# Nanobody design against a bacterial PilZ domain-containing protein

Target, a bacterial PilZ domain-containing protein: MLREKRRFTRVEINLFVSIYLYQIETYRTGWLANISTGGCFLPLDGEFTVGEECHLTITVGEGLETDTFSVSGQVVRIDSSGVGIQFHNDSEQQNQKLEKIISQHASSS

Starting nanobody, numbered sequentially along the chain: QVQLQESGGGLVQAGGSLRLSCAASGRTSGIFRMGWFRQAPGTEREFVAAINVAGGTTYYADSVKGRFTISIDKAKNTVYLQMNSLKPEDTAVYYCAALAAIPGRPPEKYWGQGTQVTVSS

Predicted starting complex, target first:
């Protein structure tokens, strides 16, 4: 059996997200299921296409004082449980921001 | 586009309990988090508690942990704050707040008109 090793560690996270889908020119909203510095998974159904460019706006922060983090990406996986997004631009600055978000909001240690 | 109506405030003796309610109406489908702030005269507003509509994750200020409990009835778009072991320091106007999704923009924050809670010694 071949083992597939992810480039980035995925953690479970429950953050609200808005996703813009460039090909069909519409927004979807939902909740992340997991995230890493390289991508995320959204348990959303609907009309997604592998290869579609997208822009995510993630609401971060606890309580009622919140901020947003935005990242562009591409749909890379669609299955019966949702959609996987790979992020563009894995700069050190973006990675550091994502690591901070993950450390602040992960549901497991 | 979202209206929030608080109820349940009043006068109570120290050590007593109150339950606040906040009903959301209007364009509520985008609301993903609801909660409470409070403000005493001469002070800045203070976060009290919040709850995610999906999944029910809760957040509390340290000053109220163990004494206050936030809950939600999703069918009624109504959030509740059960306040136990009340202290004179809890005296404030309590404001309901809701975060609503605006596609492609930061969330919009909506406020209620406030309900007075007074805790006498």
């Amino acid at each position: 059996m071949l083992r597939e090793k992810r480039r980035f560690t995925r953690v479970e996270i429950n953050l609200f997200v808005s996703i813009y889908l460039y090909q069909i020119e519409t927004y979807r909203t939902g909740w992340l299921a997991n995230i890493s510095t390289g991508g995320c998974f959204l348990p959303l159904d609907g009309e997604f296409t592998v290869g579609e460019e997208c822009h995510l706006t993630i609401t971060v922060g606890e309580g009622l004082e919140t901020d947003t983090f935005s990242v562009s990406g591409q749909v890379v996986r669609i299955d019966s449980s949702g959609v996987g997004i790979q992020f563009h631009n894995d700069s050190e600055q973006q990675n550091q921001k994502l690591e901070k978000i993950i450390s602040q909001h992960a549901s497991s240690s | 586009q979202v209206q929030l109506q608080e109820s349940g405030g009043g006068l109570v003796q120290a050590g007593g309990s109150l339950r606040l309610s906040c009903a959301a109406s209007g364009r509520t489908s985008g609301i993903f988090r609801m909660g409470w702030f409070r403000q005493a005269p001469g002070t800045e507003r203070e976060f009290v508690a919040a709850i995610n509509v999906a999944g029910g994750t809760t957040y509390y200020a340290d000053s109220v942990k163990g004494r206050f409990t936030i809950s939600i009835d999703k069918a009624k778009n109504t959030v509740y704050l059960q306040m136990n072991s009340l202290k004179p320091e809890d005296t404030a106007v309590y404001y309901c707040a809701a975060l609503a999704a605006i596609p492609g923009r930061p969330p919009e924050k909506y406020w209620g008109q406030g309900t007075q809670v007074t805790v006498s010694s």

All structures and binding outcomes here come from prediction, and none has been measured.

1. The first variant makes two changes in the binder's CDR1, F32L and R33K. F32 rests against target F16, W31 and T59, while R33 hydrogen-bonds to the backbone of target G61 and G63 and lies against L64. The variant is predicted to bind much more weakly than the start. It has no reliable placement on the target. Losing the aromatic ring, arginine's multiple hydrogen-bond donors, or both could be responsible.

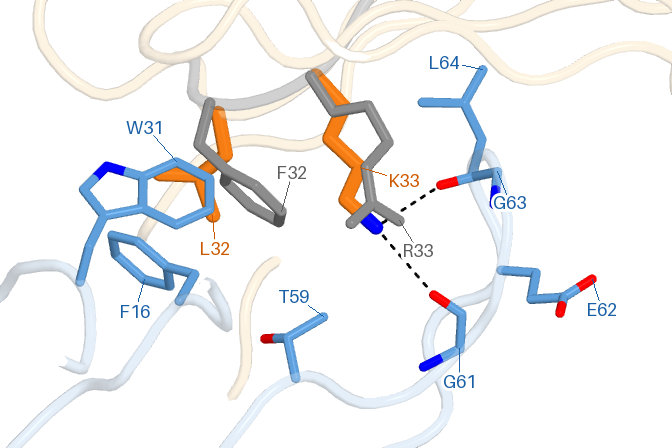
F32L and R33K near target F16, W31, T59 and G61 to L64, with old side chains gray, new ones orange and target residues blue. Dashes in these pictures mark polar contacts in a single prediction; the discussion ignores those that don't recur across predictions.

2. R33Y and L99T replace the same arginine and a CDR3 leucine, both in contact with target L64. Predicted binding is far weaker than for the start. No convincing complex forms, perhaps because tyrosine cannot reproduce the backbone hydrogen bonds and threonine offers L64 less nonpolar surface.

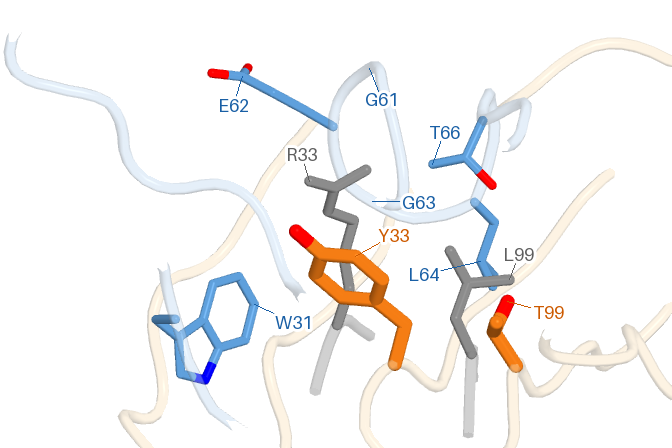
R33Y and L99T beside target W31, G61 to L64 and T66.

3. A54L enlarges a CDR2 residue lying against target W31, and A97N alters a CDR3 residue that only grazes target L64. The pair is predicted to bind much more weakly than the start. The binder's position becomes uncertain. Crowding at W31 and a polar amide near L64 are both possible causes.

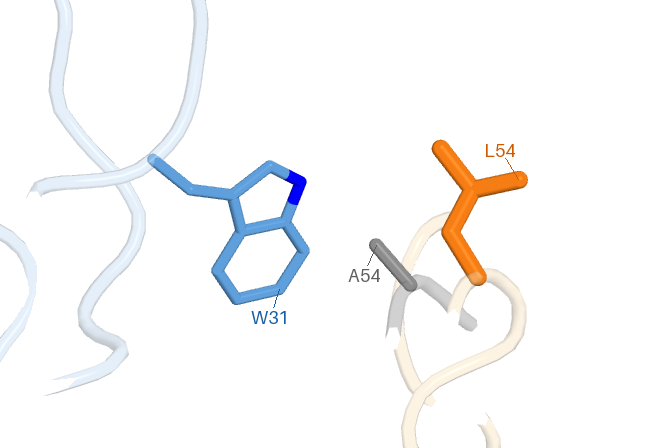
A54L next to target W31.

4. A54G alone removes the methyl group that meets target W31. Predicted binding is about the same, and the start remains the best design so far. Glycine keeps only a faint contact with W31, which suggests that the methyl contributes little.

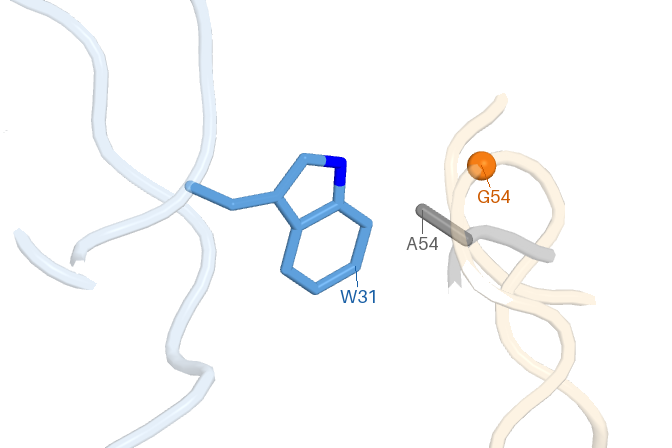
A54G next to target W31.

5. A50K puts lysine in place of a CDR2 alanine tucked against target G63 and L64. This variant is expected to bind far more weakly than the start. It finds no dependable fit, probably because a long, charged side chain has little room against this target loop.

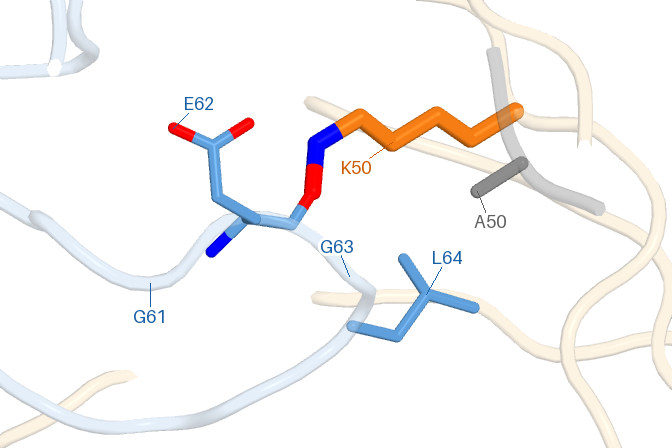
A50K beside target G61 to L64.

6. G35L adds a side chain to a CDR1 glycine that just reaches target L64. Binding is predicted to be much weaker than for the start. The model cannot place the binder with confidence. The added leucine may occupy space needed by L64 or by the binder's own neighboring side chains.

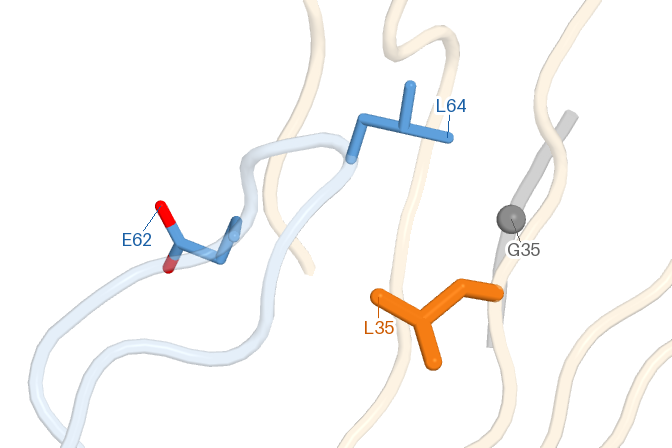
G35L near target E62 and L64.

7. G35A makes a smaller addition beside target L64, while Y59H replaces a CDR2 tyrosine lying along target E62 and G63. The variant is predicted to bind more weakly than the start. Its placement is unreliable, so the contacts cannot show whether the added methyl or the smaller ring is the cause.

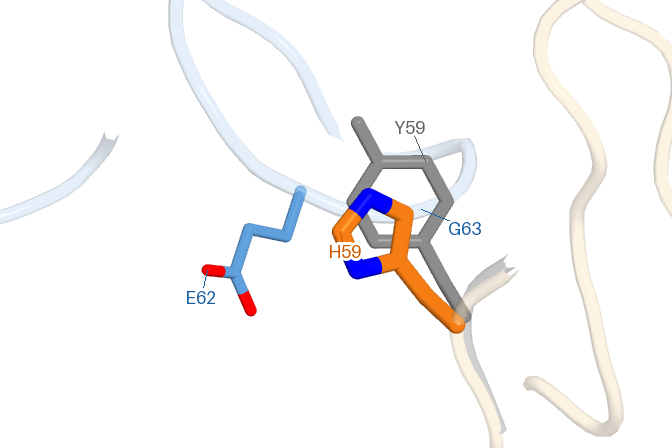
Y59H near target E62 and G63, with the variant laid onto the earlier design's pose.

8. P107K replaces a CDR3 proline that sits against target T59. Much weaker binding than the start's is predicted. No well-defined complex emerges. Proline restricts the backbone, so it may shape CDR3 as well as supply a nonpolar contact.

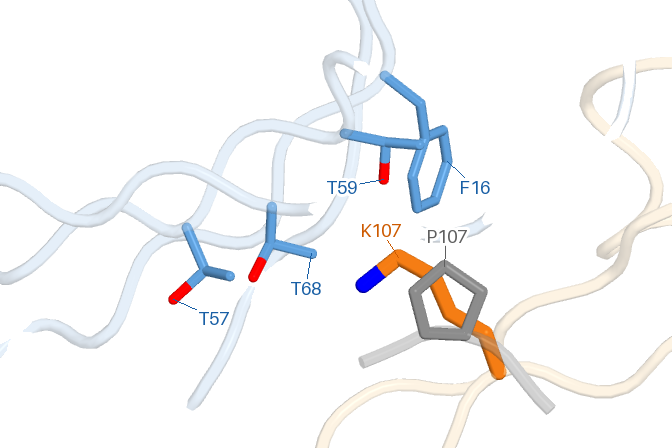
P107K among target F16, T57, T59 and T68.

9. N52D and G55I both fall in CDR2, where N52 contacts target W31 and G55 has no consistent partner. This variant is predicted to bind more tightly and becomes the best design so far, so both changes carry forward. D52 stays against W31, and I55 reaches target N14 and W31, although binder G104 loses a backbone hydrogen bond to target S18. Extra nonpolar cover for the tryptophan is a plausible reason, but neither change is tested alone.

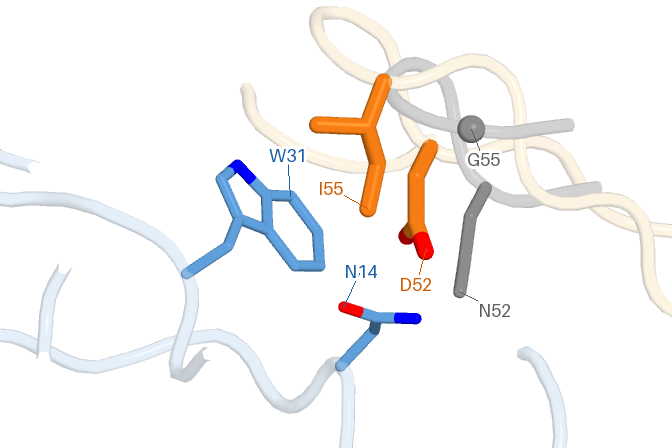
N52D and G55I beside target N14 and W31.

10. R33S shortens the arginine, which in this design hydrogen-bonds to the backbone of target G63 and leans on L64. Against the best design so far, predicted binding is far weaker. The binder loses its defined position. This single change shows that the model depends on R33, probably because serine is too short to make its contacts.

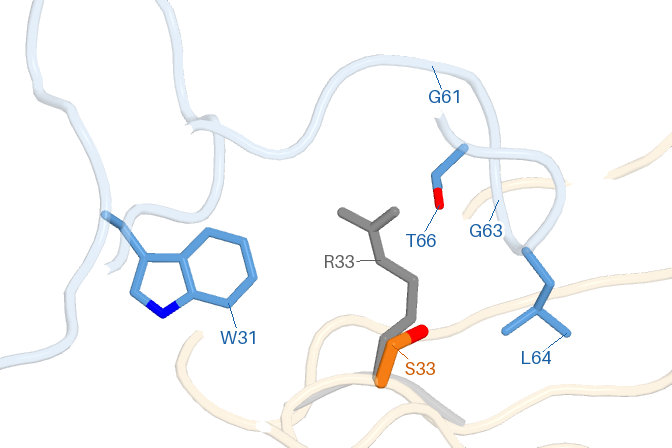
R33S near target G61, G63 and L64, with the variant laid onto the earlier design's pose.

11. F32L removes the ring that meets target F16, W31 and T59, and G104F adds one to a CDR3 glycine that brushes target Y27. Together they are predicted to bind more weakly than the best design so far. F104 reaches target Y20, Y22 and H55, but L32 retains only F16. Binder A54 gains contact with W31, while binder A101 loses F16. The losses around position 32 may outweigh any gain at 104, though the two effects are not separated.

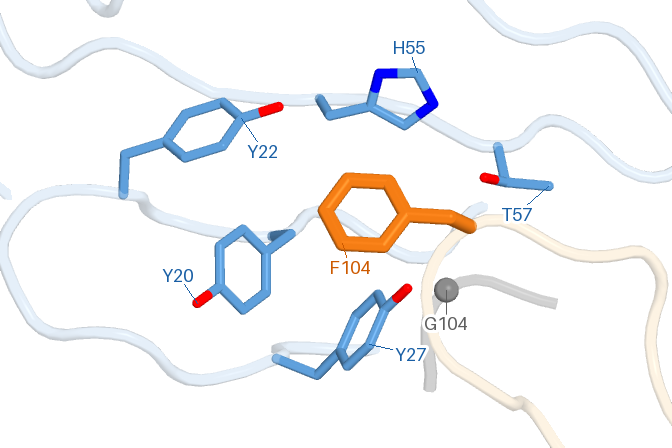
G104F among target Y20, Y22, Y27, H55 and T57.

12. Y59R exchanges the tyrosine, now resting on target G63, for arginine. Predicted binding is essentially unchanged, and the change is not kept. R59 only skims G63 and binder A50 loses its contact there, while binder K109 gains one with target T66. A ring at position 59 appears dispensable.

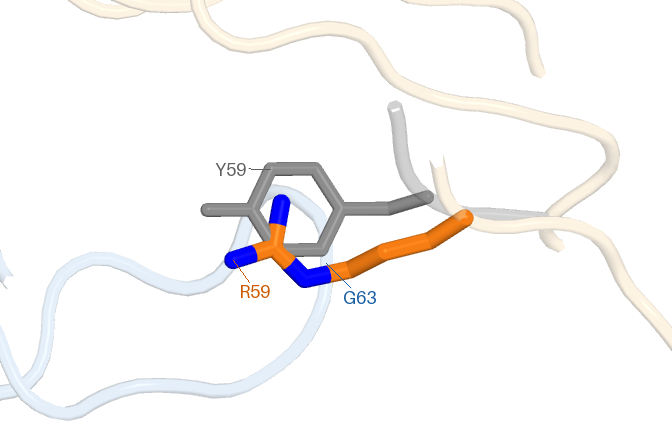
Y59R next to target G63.

13. Y59F removes the hydroxyl from that same tyrosine by target G63, and R105A trims a CDR3 arginine with no stable target contact. The variant is expected to bind about as tightly as the best design so far, and neither change is kept. F59 still meets G63, A105 lightly touches target T57, and binder A54 settles against target W31. Neither the hydroxyl nor the arginine seems essential.

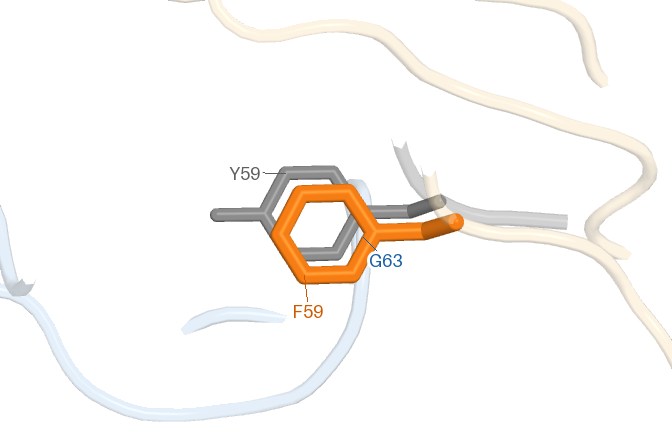
Y59F next to target G63.

14. F32I replaces the ring against target F16, W31 and T59, and G35N puts an amide where glycine just reaches target L64. The prediction is for much weaker binding than the best design so far. No trustworthy arrangement is found. Isoleucine may fit the aromatic patch poorly, and asparagine may crowd L64.

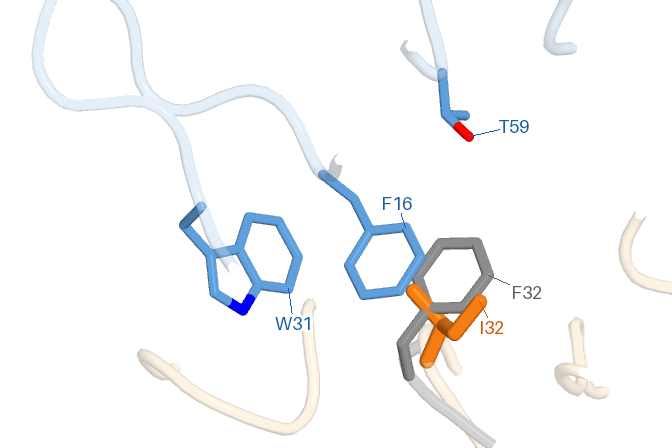
F32I near target F16, W31 and T59, with the variant laid onto the earlier design's pose.

15. R33H and R105F replace two arginines, the first holding target G63 and L64 and the second lacking a regular partner. This variant is predicted to bind far more weakly than the best design so far. It cannot be placed reliably. R33H is the likelier cause, given the effect of R33S alone, but R105F may contribute.

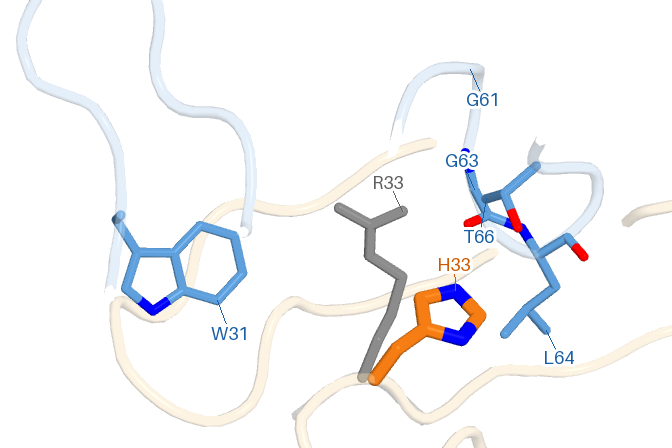
R33H near target G61, G63 and L64, with the variant laid onto the earlier design's pose.

16. A54D changes an alanine that now only grazes target W31, and E108K reverses the charge of a CDR3 residue with no lasting target contact. Tighter binding is predicted, and both changes pass into the new best design so far. D54 lies more fully against W31, while K108 still has no steady partner. The fuller contact or longer-range electrostatics could help, but the contacts do not settle which change matters.

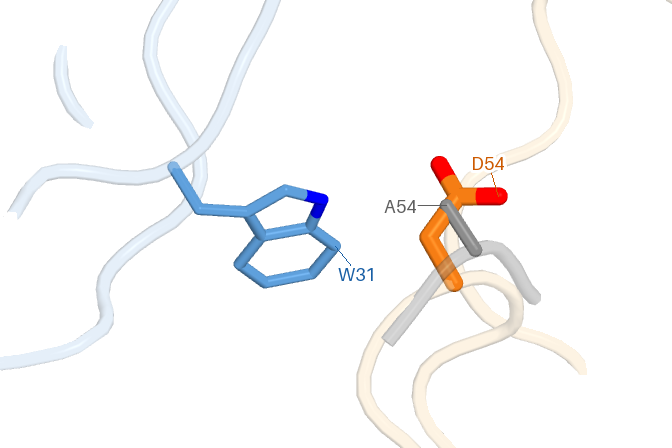
A54D next to target W31.

17. G104L adds a side chain to the CDR3 glycine, whose backbone now hydrogen-bonds to target Y27. The variant is predicted to bind more tightly and takes over as the best design so far. In place of that bond, L104 nestles against target Y20 and H55, and binder P106 gains contact with target T68. Leucine probably covers ring surfaces that glycine leaves open.

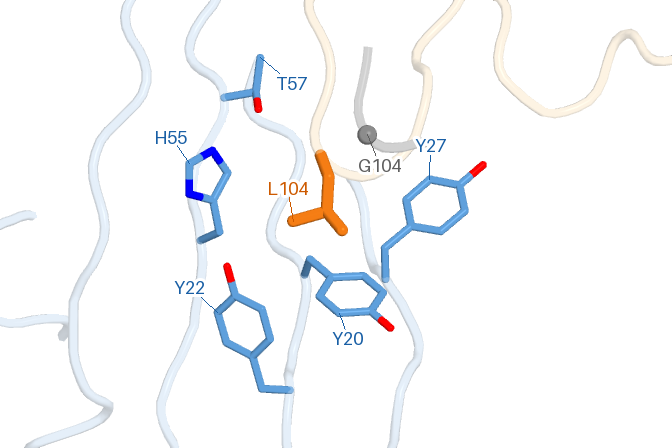
G104L among target Y20, Y22, Y27, H55 and T57.

18. D52W puts a bulky indole where aspartate meets target W31. Predicted binding is much weaker than for the best design so far, and the change is dropped. W52 contacts target N14 and F16 instead. Binder P107 and K109 gain contact with target T66, and K109 with L64, but binder R33 and F47 lose L64 and binder F37 loses target E65. The large ring seems to shift the binder and loosen its hold on that loop.

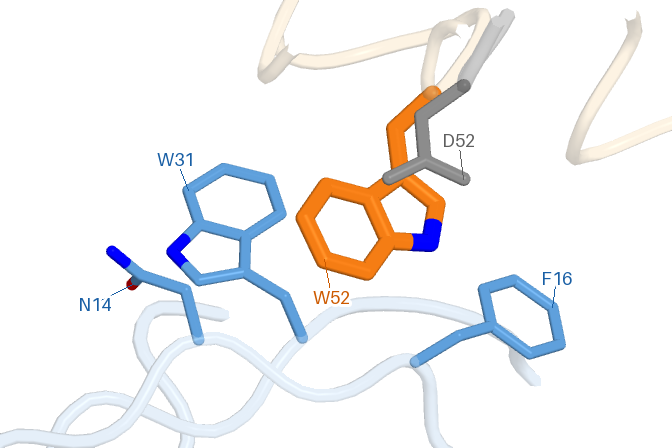
D52W near target N14, F16 and W31.

The best design overall is variant 17, which carries N52D, A54D, G55I, G104L and E108K. It is predicted to bind much more tightly than the start, with moderate confidence in the modelled interface.

Final sequence: QVQLQESGGGLVQAGGSLRLSCAASGRTSGIFRMGWFRQAPGTEREFVAAIDVDIGTTYYADSVKGRFTISIDKAKNTVYLQMNSLKPEDTAVYYCAALAAIPLRPPKKYWGQGTQVTVSS

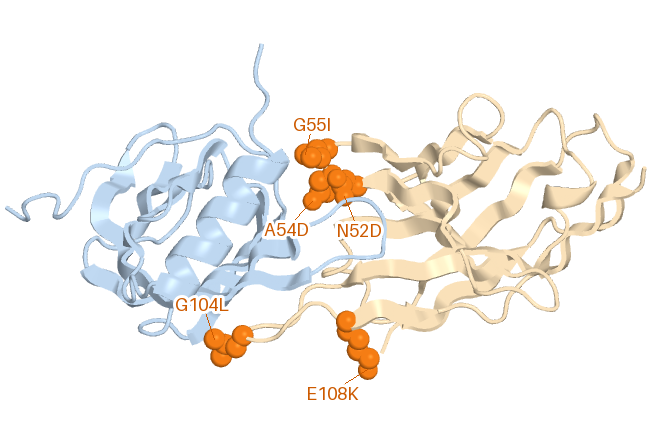
The whole final complex, with the target pale blue, the binder pale orange and the side chains that differ from the start as orange spheres.

The predictions favor a binder that encloses the target loop from G61 to E65, especially L64. Binder F37, F47, A50 and L99 give that leucine nonpolar surroundings, while R33 and K109 hydrogen-bond to the loop's backbone. Arginine at 33, glycine at 35 and alanine at 50 each have support from a single change, as does proline at 107.

On the target's strands, the predictions favor phenylalanine at binder position 32, against target F16 and T59, although it is only ever replaced alongside another change. Leucine at 104, against target Y20 and H55, is the one gain traced to a single change. Binder D52 and I55 are favored as a pair beside target W31, and binder D54 and K108 are likewise supported only together. Binder position 59 is more permissive, accepting arginine or, alongside R105A, phenylalanine.

The predictions argue against replacing binder R33 or P107, putting an aliphatic side chain at 32, adding bulk at 35 or 50, and placing a ring as large as tryptophan at 52. They favor extending nonpolar contact over the target's strands while keeping the hold on its L64 loop intact.